User: Which surface of the target, a DUF3055 family protein, does this nanobody cover?

Target: MMNTHAQEMIRESENKEIHLKMIEFNVRGNDVVATFLYEDLFEAEDVHLAPRPKDPMFLHVDDLEEITEALDEKGIAYHIRNDEFI

Starting nanobody: DVQLVESGGGLVQPGGSLRLSCAASGFRFRLFATGWFRQAPGKEREFIGSISQFGSRTFYAVSEKGRFTISRDNSKNTLYLQMNSLRPEDTAVYYCAAGNEPYHESDYEYWGQGTLVTVSS

Predicted complex (target, then binder):
Amino acid sequence: MMNTHAQEMIRESENKEIHLKMIEFNVRGNDVVATFLYEDLFEAEDVHLAPRPKDPMFLHVDDLEEITEALDEKGIAYHIRNDEFI
Amino acid sequence: DVQLVESGGGLVQPGGSLRLSCAASGFRFRLFATGWFRQAPGKEREFIGSISQFGSRTFYAVSEKGRFTISRDNSKNTLYLQMNSLRPEDTAVYYCAAGNEPYHESDYEYWGQGTLVTVSS
């Protein structure tokens, strides 16, 4: 049914310990790195009490449409960045 | 070469409709957010709206909400602007643009040459 990567991303958006702000997809060729950006992680006055952020996920560019469609359905923010500007 | 080519401009009566097209080539169109801008004589270029890479999210300038519809067809590498209920103040050169993100005008790196829309009796 739903893409496994999308399921993981949605689960992280529902994490009550750390507030996901958005997911950044960096595309280079056919490889994609999804990075999780959080609202409060680096603004906390006591970083020792902050939960661990989720590690980046590695995807194929052909997965992007299915994944982003699932994220849009859930209202999860994301950006797609291309190295064609590099 | 990256190219964006607008078409569909012309003369139209107030209250009329017009559909603009923007044909893209030379890059992976589906991976870029795309948008429409316009520039009337003597005015600064104005953001009309944009659409995300796969068409799932659209963003419109407040003043244009409800009259204009942005869509895209990635299988044809084409961006569209449907304009309804046109007014004389919509007279402008219309530009399509492509960039990494649909939210910020400064993120649009590729631009078309423009197509003239004239709304007049």

Expert: It covers an acidic helix, from target V61 to D72, the strand around H79 to N82, the C-terminal tail, and the loop at G29. Numbering is sequential along each chain and follows no antibody scheme. All structures and outcomes here are computed predictions, untested by experiment. Each variant is compared with the reference, the best design so far.

User: Binder R57, in CDR2, lies against target D72 and forms a salt bridge with it. Does R57→K bind less well than the start?

Expert: No, it is predicted to bind just as well. Lysine keeps the salt bridge, so either positive side chain seems to serve. The start remains the reference.

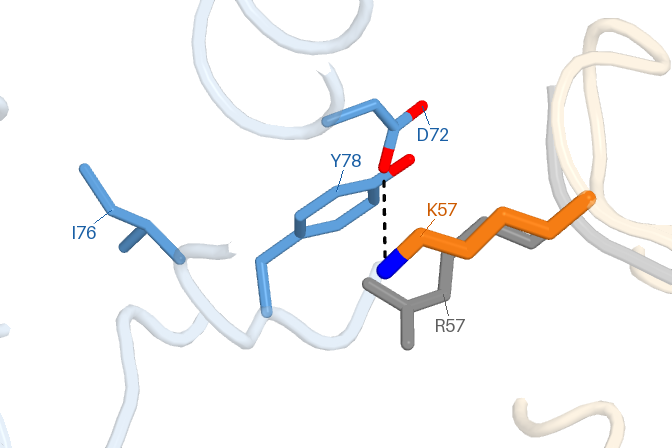
R57→K near target D72, I76 and Y78, with the old side chain gray, the new one orange and target residues blue. Only one of the repeated predictions is pictured each time, with dashes for its possible hydrogen bonds; the text counts only contacts that most of the models share.

User: Binder F32, in CDR1, rests on target N82 and F85, while S56, in CDR2, hydrogen-bonds to target D72. Does F32→M/S56→V improve complementarity?

Expert: No, predicted binding worsens greatly, and no reliable pose emerges. Losing the aromatic ring, the hydroxyl or both could be responsible.

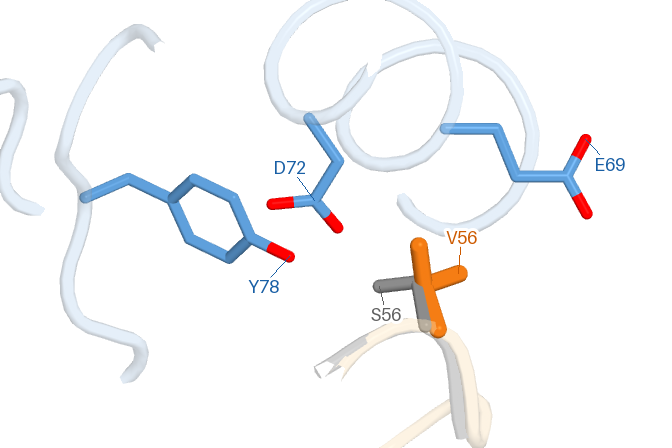
S56→V near target E69, D72 and Y78.

User: Does S56→D alone, replacing that hydrogen-bonding serine, favour or disfavour binding?

Expert: It strongly disfavours predicted binding. The nanobody cannot be placed with confidence, plausibly because aspartate brings a negative charge up to target D72.

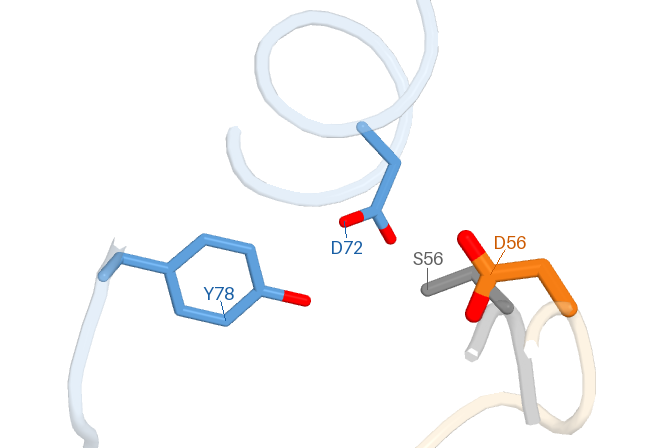
S56→D beside target D72 and Y78.

User: At the same positions, facing the target's strand and helix, does F32→W/S56→R make a better binder?

Expert: Yes, in the predictions it does, and it becomes the reference. W32 touches target N82, E84 and F85. R56 lies along target T68 and E69, hydrogen-bonds to T68 and forms a salt bridge with D72, while binder R57 loses its own. A long cation likely suits the acidic helix and a larger ring covers more surface, though neither mutation can take sole credit.

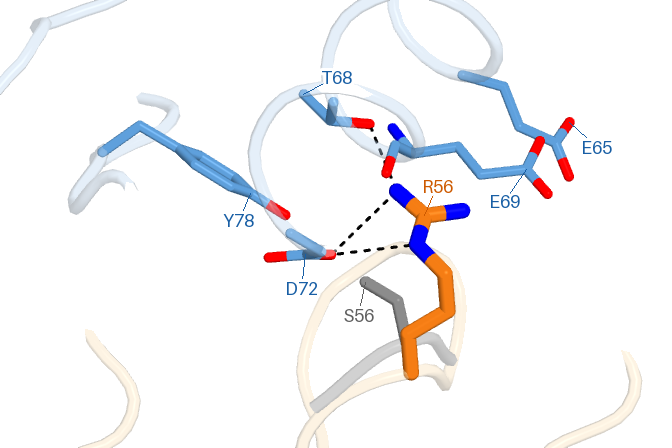
S56→R with target E65, T68, E69, D72 and Y78.

User: Binder R57 still touches target D72, and Y110, in CDR3, rests on target F85. Does R57→I/Y110→S compromise binding?

Expert: No, it is predicted to match the reference, which stays. I57 only grazes target D72, and S110 still meets target F85. Neither original side chain appears essential here.

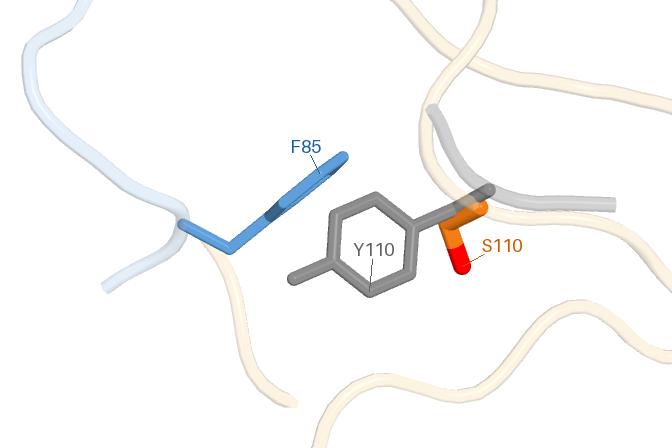
Y110→S beside target F85.

User: Binder Q53 sits against target I80 and hydrogen-bonds to its backbone. With only Q53→F changed, how would affinity compare?

Expert: Predicted affinity is much lower. Phenylalanine still touches target I80 but cannot form the hydrogen bond, suggesting that this stretch of backbone wants a polar partner.

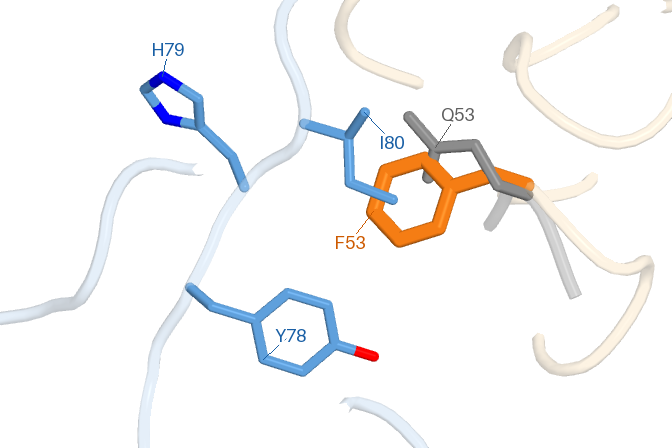
Q53→F with target Y78, H79 and I80.

User: Binder R28 hydrogen-bonds to the backbone of target G29, and R56 holds target T68, E69 and D72. Does R28→M/R56→K bind less well?

Expert: Yes, far less well by prediction, with no dependable pose. Methionine cannot donate arginine's hydrogen bond, and lysine may span the helix contacts poorly. Either could matter.

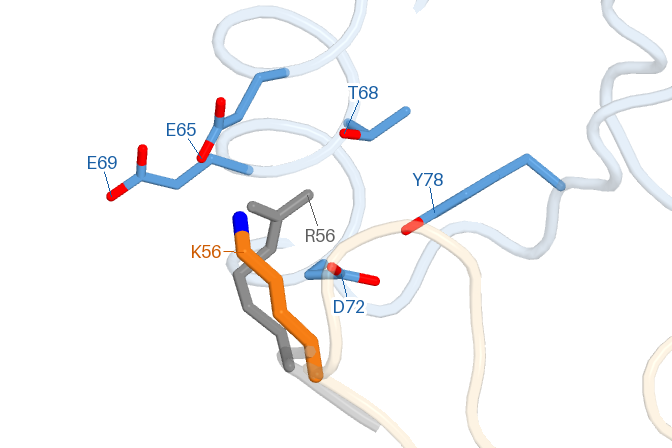
R56→K near target E65, T68, E69 and D72.

User: Binder R30 only brushes target V61 and D62, and Y110 lies on target F85. Does R30→S/Y110→D improve complementarity?

Expert: No, predicted binding is about unchanged. S30 has no lasting contact, while D110 still meets target F85. R30 probably contributes little in this reference.

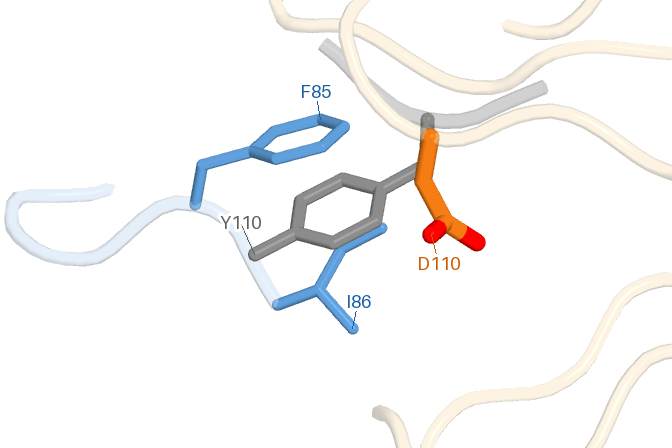
Y110→D near target F85 and I86.

User: Comment on whether R30→K/Y110→I, at those same contacts, favours or disfavours binding.

Expert: It is predicted to do neither. K30 finds no steady partner, I110 rests on target F85, and binder R57 regains its salt bridge to target D72. Both mutated positions seem permissive.

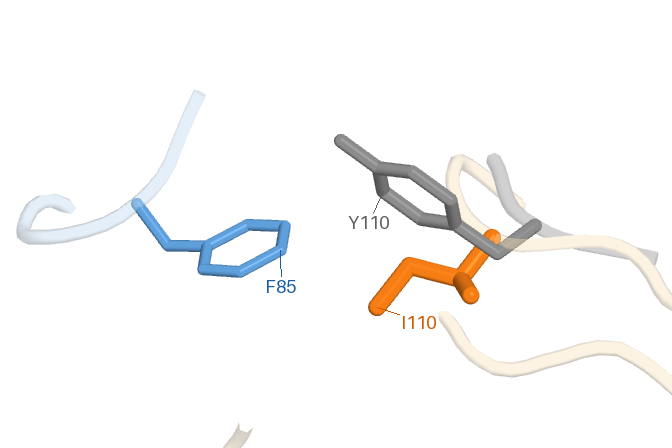
Y110→I beside target F85.

User: Binder F27, in CDR1, also leans on target F85. Does F27→Y make a better binder?

Expert: No, it is modelled as much the same. Tyrosine rests on target I86 instead, apparently trading one hydrophobic contact for another.

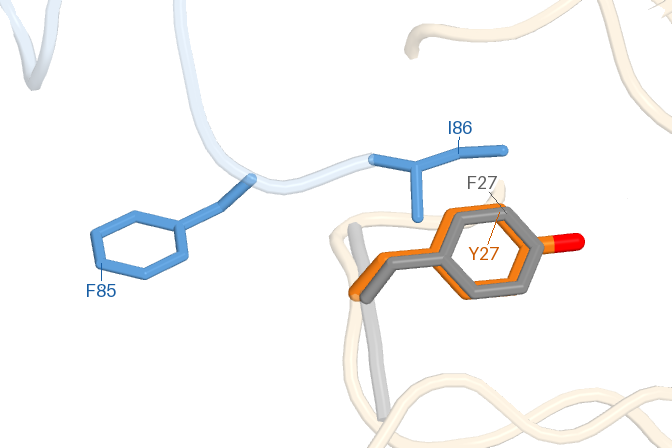
F27→Y with target F85 and I86.

User: Binder L31 touches target V61, and its backbone hydrogen-bonds to target N82. Does L31→T compromise binding?

Expert: No, predicted binding matches the reference, so L31 stays. T31 keeps the backbone bond and touches target V27, and both it and binder W32 add hydrogen bonds to target N82. Binder R28 now covers target V61. However, binder W32 and Y110 leave target F85, and binder E109 comes near the like-charged target E84. Gains and losses may cancel.

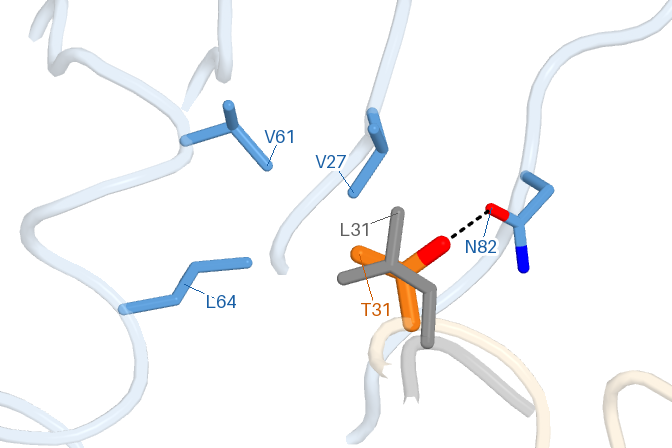
L31→T among target V27, V61, L64 and N82.

User: Binder R28 and Q53 hydrogen-bond to the target backbone at G29 and I80. How would affinity compare with R28→N/Q53→F?

Expert: Expected affinity is much lower, and the pose is uncertain. Q53→F is damaging enough alone, so this says little about asparagine at 28.

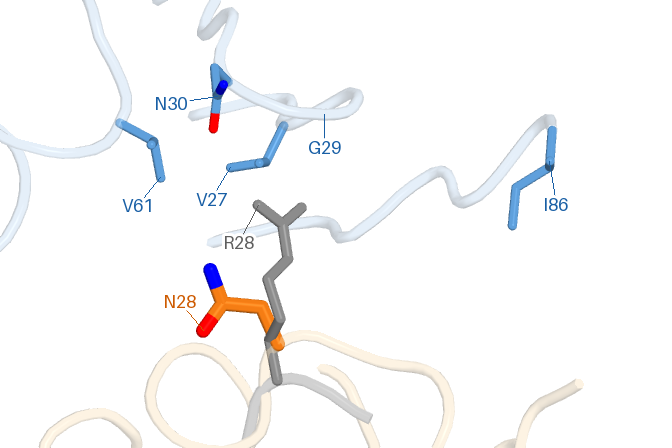
R28→N near target V27, G29, N30, V61 and I86.

User: Binder E101, in CDR3, touches and hydrogen-bonds to target H79. Does R28→M/E101→Q, which also replaces the partner of target G29, bind less well?

Expert: Yes, it is predicted to bind far less well. Q101 keeps both interactions, but M28 merely skims target G29, N30 and V61. Binder N100 slips off target R81, and binder W32 and Y110 off target F85. Losing R28 is the likelier cause, although the charge change at 101 cannot be excluded.

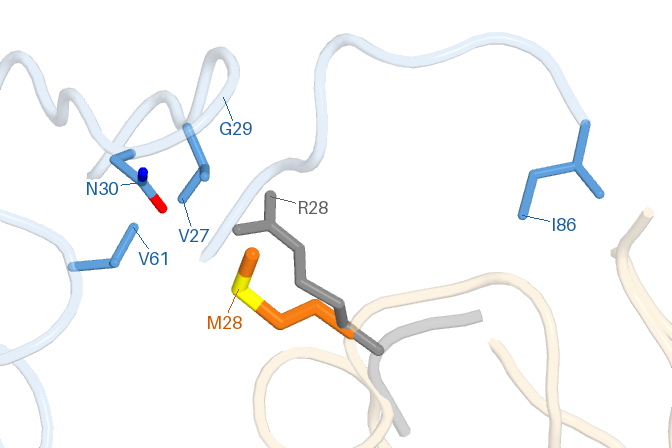
R28→M near target V27, G29, N30, V61 and I86.

User: Binder E109, in CDR3, has no consistent target contact. Does E109→G improve complementarity?

Expert: Yes, predicted binding improves, and this becomes the reference. G109 hardly reaches target I86, but binder R28 gains a salt bridge to target E84, and binder Y110 shifts from target F85 to I86. Removing a negative side chain may let the acidic tail settle closer, and glycine's flexibility could also help.

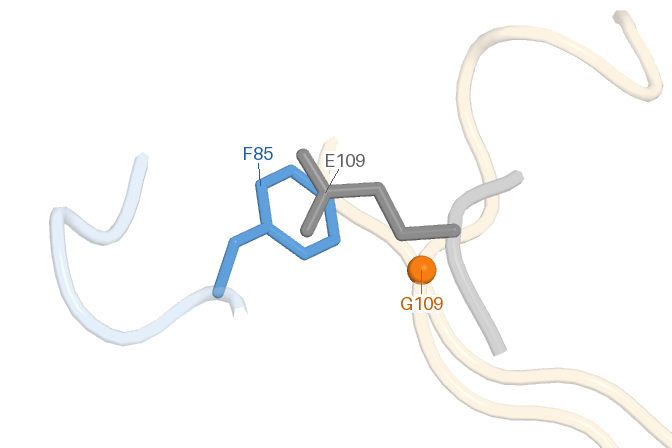
E109→G near target F85.

User: Binder W32 now rests on target N82. Does W32→Y favour or disfavour binding?

Expert: It disfavours predicted binding. Tyrosine still meets target N82, but binder Q53 loses its hydrogen bond to target I80, and binder Y110 leaves target I86. The larger indole may help seat the surrounding loops.

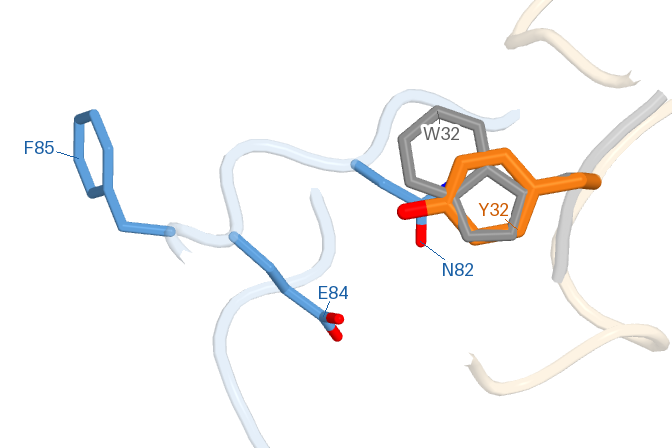
W32→Y with target N82, E84 and F85.

User: Binder L31 contacts target V61 and N82. Binder N100 lies on target R81 and hydrogen-bonds to the backbone and side chain of target N82. Does L31→K/N100→D make a better binder?

Expert: No, a far worse one by prediction. The bonds to target N82 survive, but contact with target V61 and R81 goes. K31 pairs with target E84 in place of binder R28. Binder R30 switches from target D62 to E65, and binder Q53 loses its hydrogen bond. New contacts from binder F27 and Y110 to target I86 seem not to compensate. Either new charge could be disrupting this network.

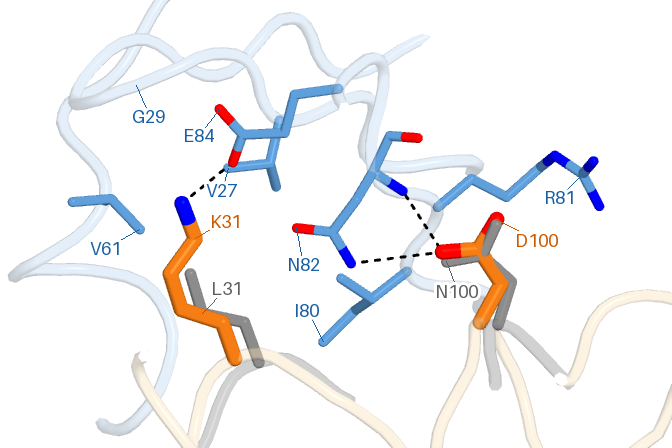
L31→K/N100→D among target V61, I80, R81, N82 and E84.

User: Binder R28 now bonds to target G29, N30 and E84, while G109 grazes target I86. Does R28→S/G109→A compromise binding?

Expert: Yes, predicted binding suffers badly. Neither new residue holds a target contact, and binder L31 loses target V61. Serine is probably too short to replace arginine's network, though alanine may share the blame.

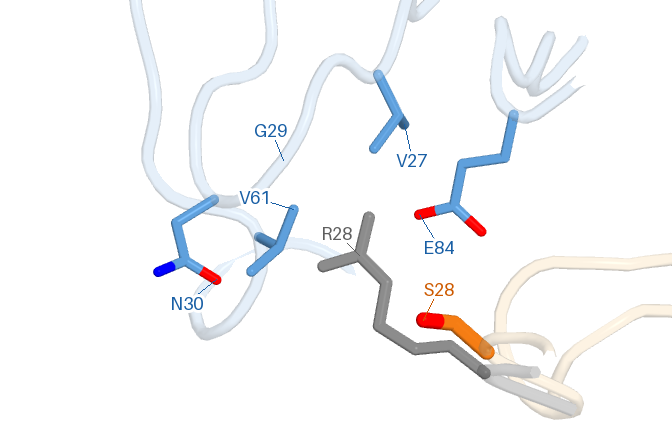
R28→S near target V27, G29, N30, V61 and E84.

User: Binder A33 has no stable target contact, and Y110 lies on target I86. Imagine A33→V/Y110→G: how would affinity compare?

Expert: Predicted affinity is higher, and both mutations join the reference. V33 also lacks a steady contact and G110 only brushes target I86, so the contacts do not explain the gain.

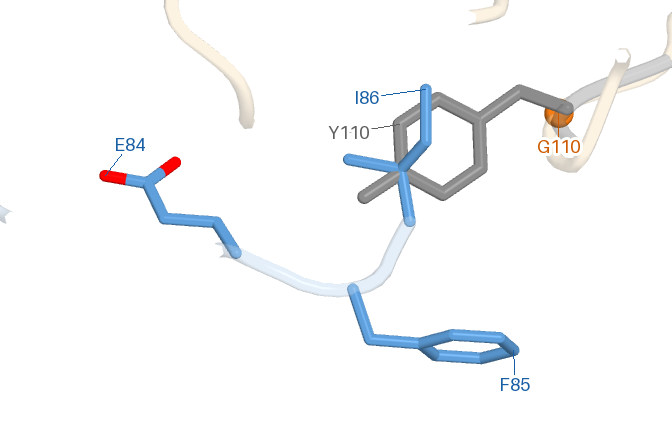
Y110→G near target E84, F85 and I86.

User: Binder A98 and G110 both lightly touch target I86. Does A98→M/G110→I bind less well?

Expert: Yes, less well in the predictions. Both new side chains and binder W32 meet target F85, while binder framework residue V2 loses target I86. The added bulk may push the tail into a poorer position. Isoleucine at 110 is tolerated in an earlier variant, which hints at M98 or the combination.

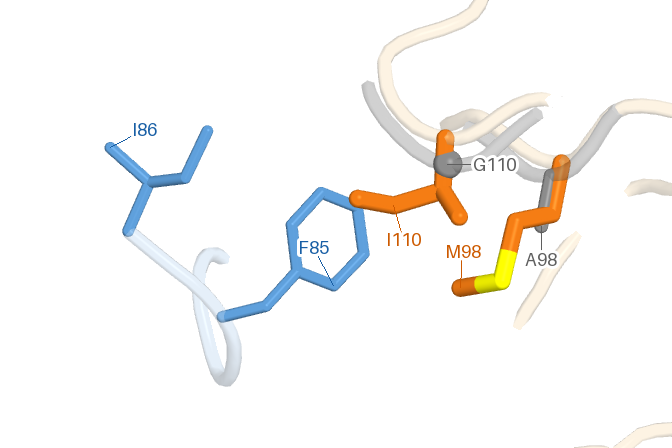
A98→M/G110→I with target F85 and I86.

User: Which design ranks best overall?

Expert: The one carrying F32→W/A33→V/S56→R/E109→G/Y110→G. It is predicted to bind far better than the start, with a confidently modelled interface.

Its sequence: DVQLVESGGGLVQPGGSLRLSCAASGFRFRLWVTGWFRQAPGKEREFIGSISQFGRRTFYAVSEKGRFTISRDNSKNTLYLQMNSLRPEDTAVYYCAAGNEPYHESDYGGWGQGTLVTVSS

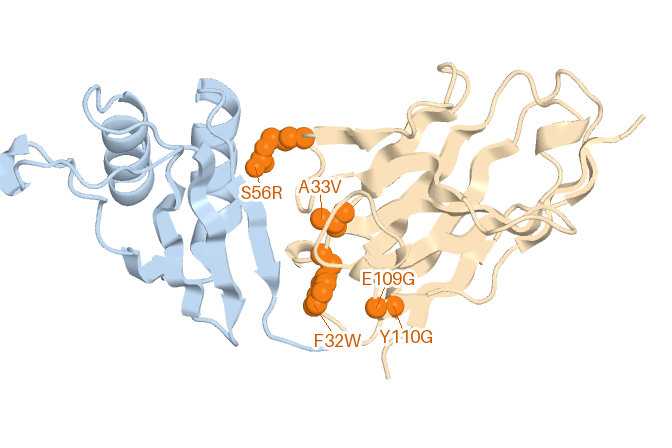
The whole final complex, with the target pale blue, the binder pale orange and side chains that differ from the start as orange spheres.

User: What does this target want from a binder?

Expert: The predictions favour long, positive side chains at its acidic patches: binder R56 against target T68, E69 and D72, and binder R28 linking target E84 to G29 and N30. Every variant lacking R28 fares much worse, though each carries a second mutation.

Along the target strand from H79 to N82, they favour hydrogen-bonding partners, namely binder Q53, N100 and E101, with the clearest evidence for Q53. Tryptophan is preferred to tyrosine at binder position 32. Binder L31 covers target V61, although threonine is tolerated, and binder F54, never varied, covers target L64 and E65.

Near the target's tail, glycine is favoured over glutamate at binder position 109, and glycine at 110 does well together with V33. Binder positions 27, 30 and 57 accept the substitutions tried. The predictions argue against aspartate at binder position 56, phenylalanine at 53, the charged pair K31 and D100, and bulk at 98 and 110 together.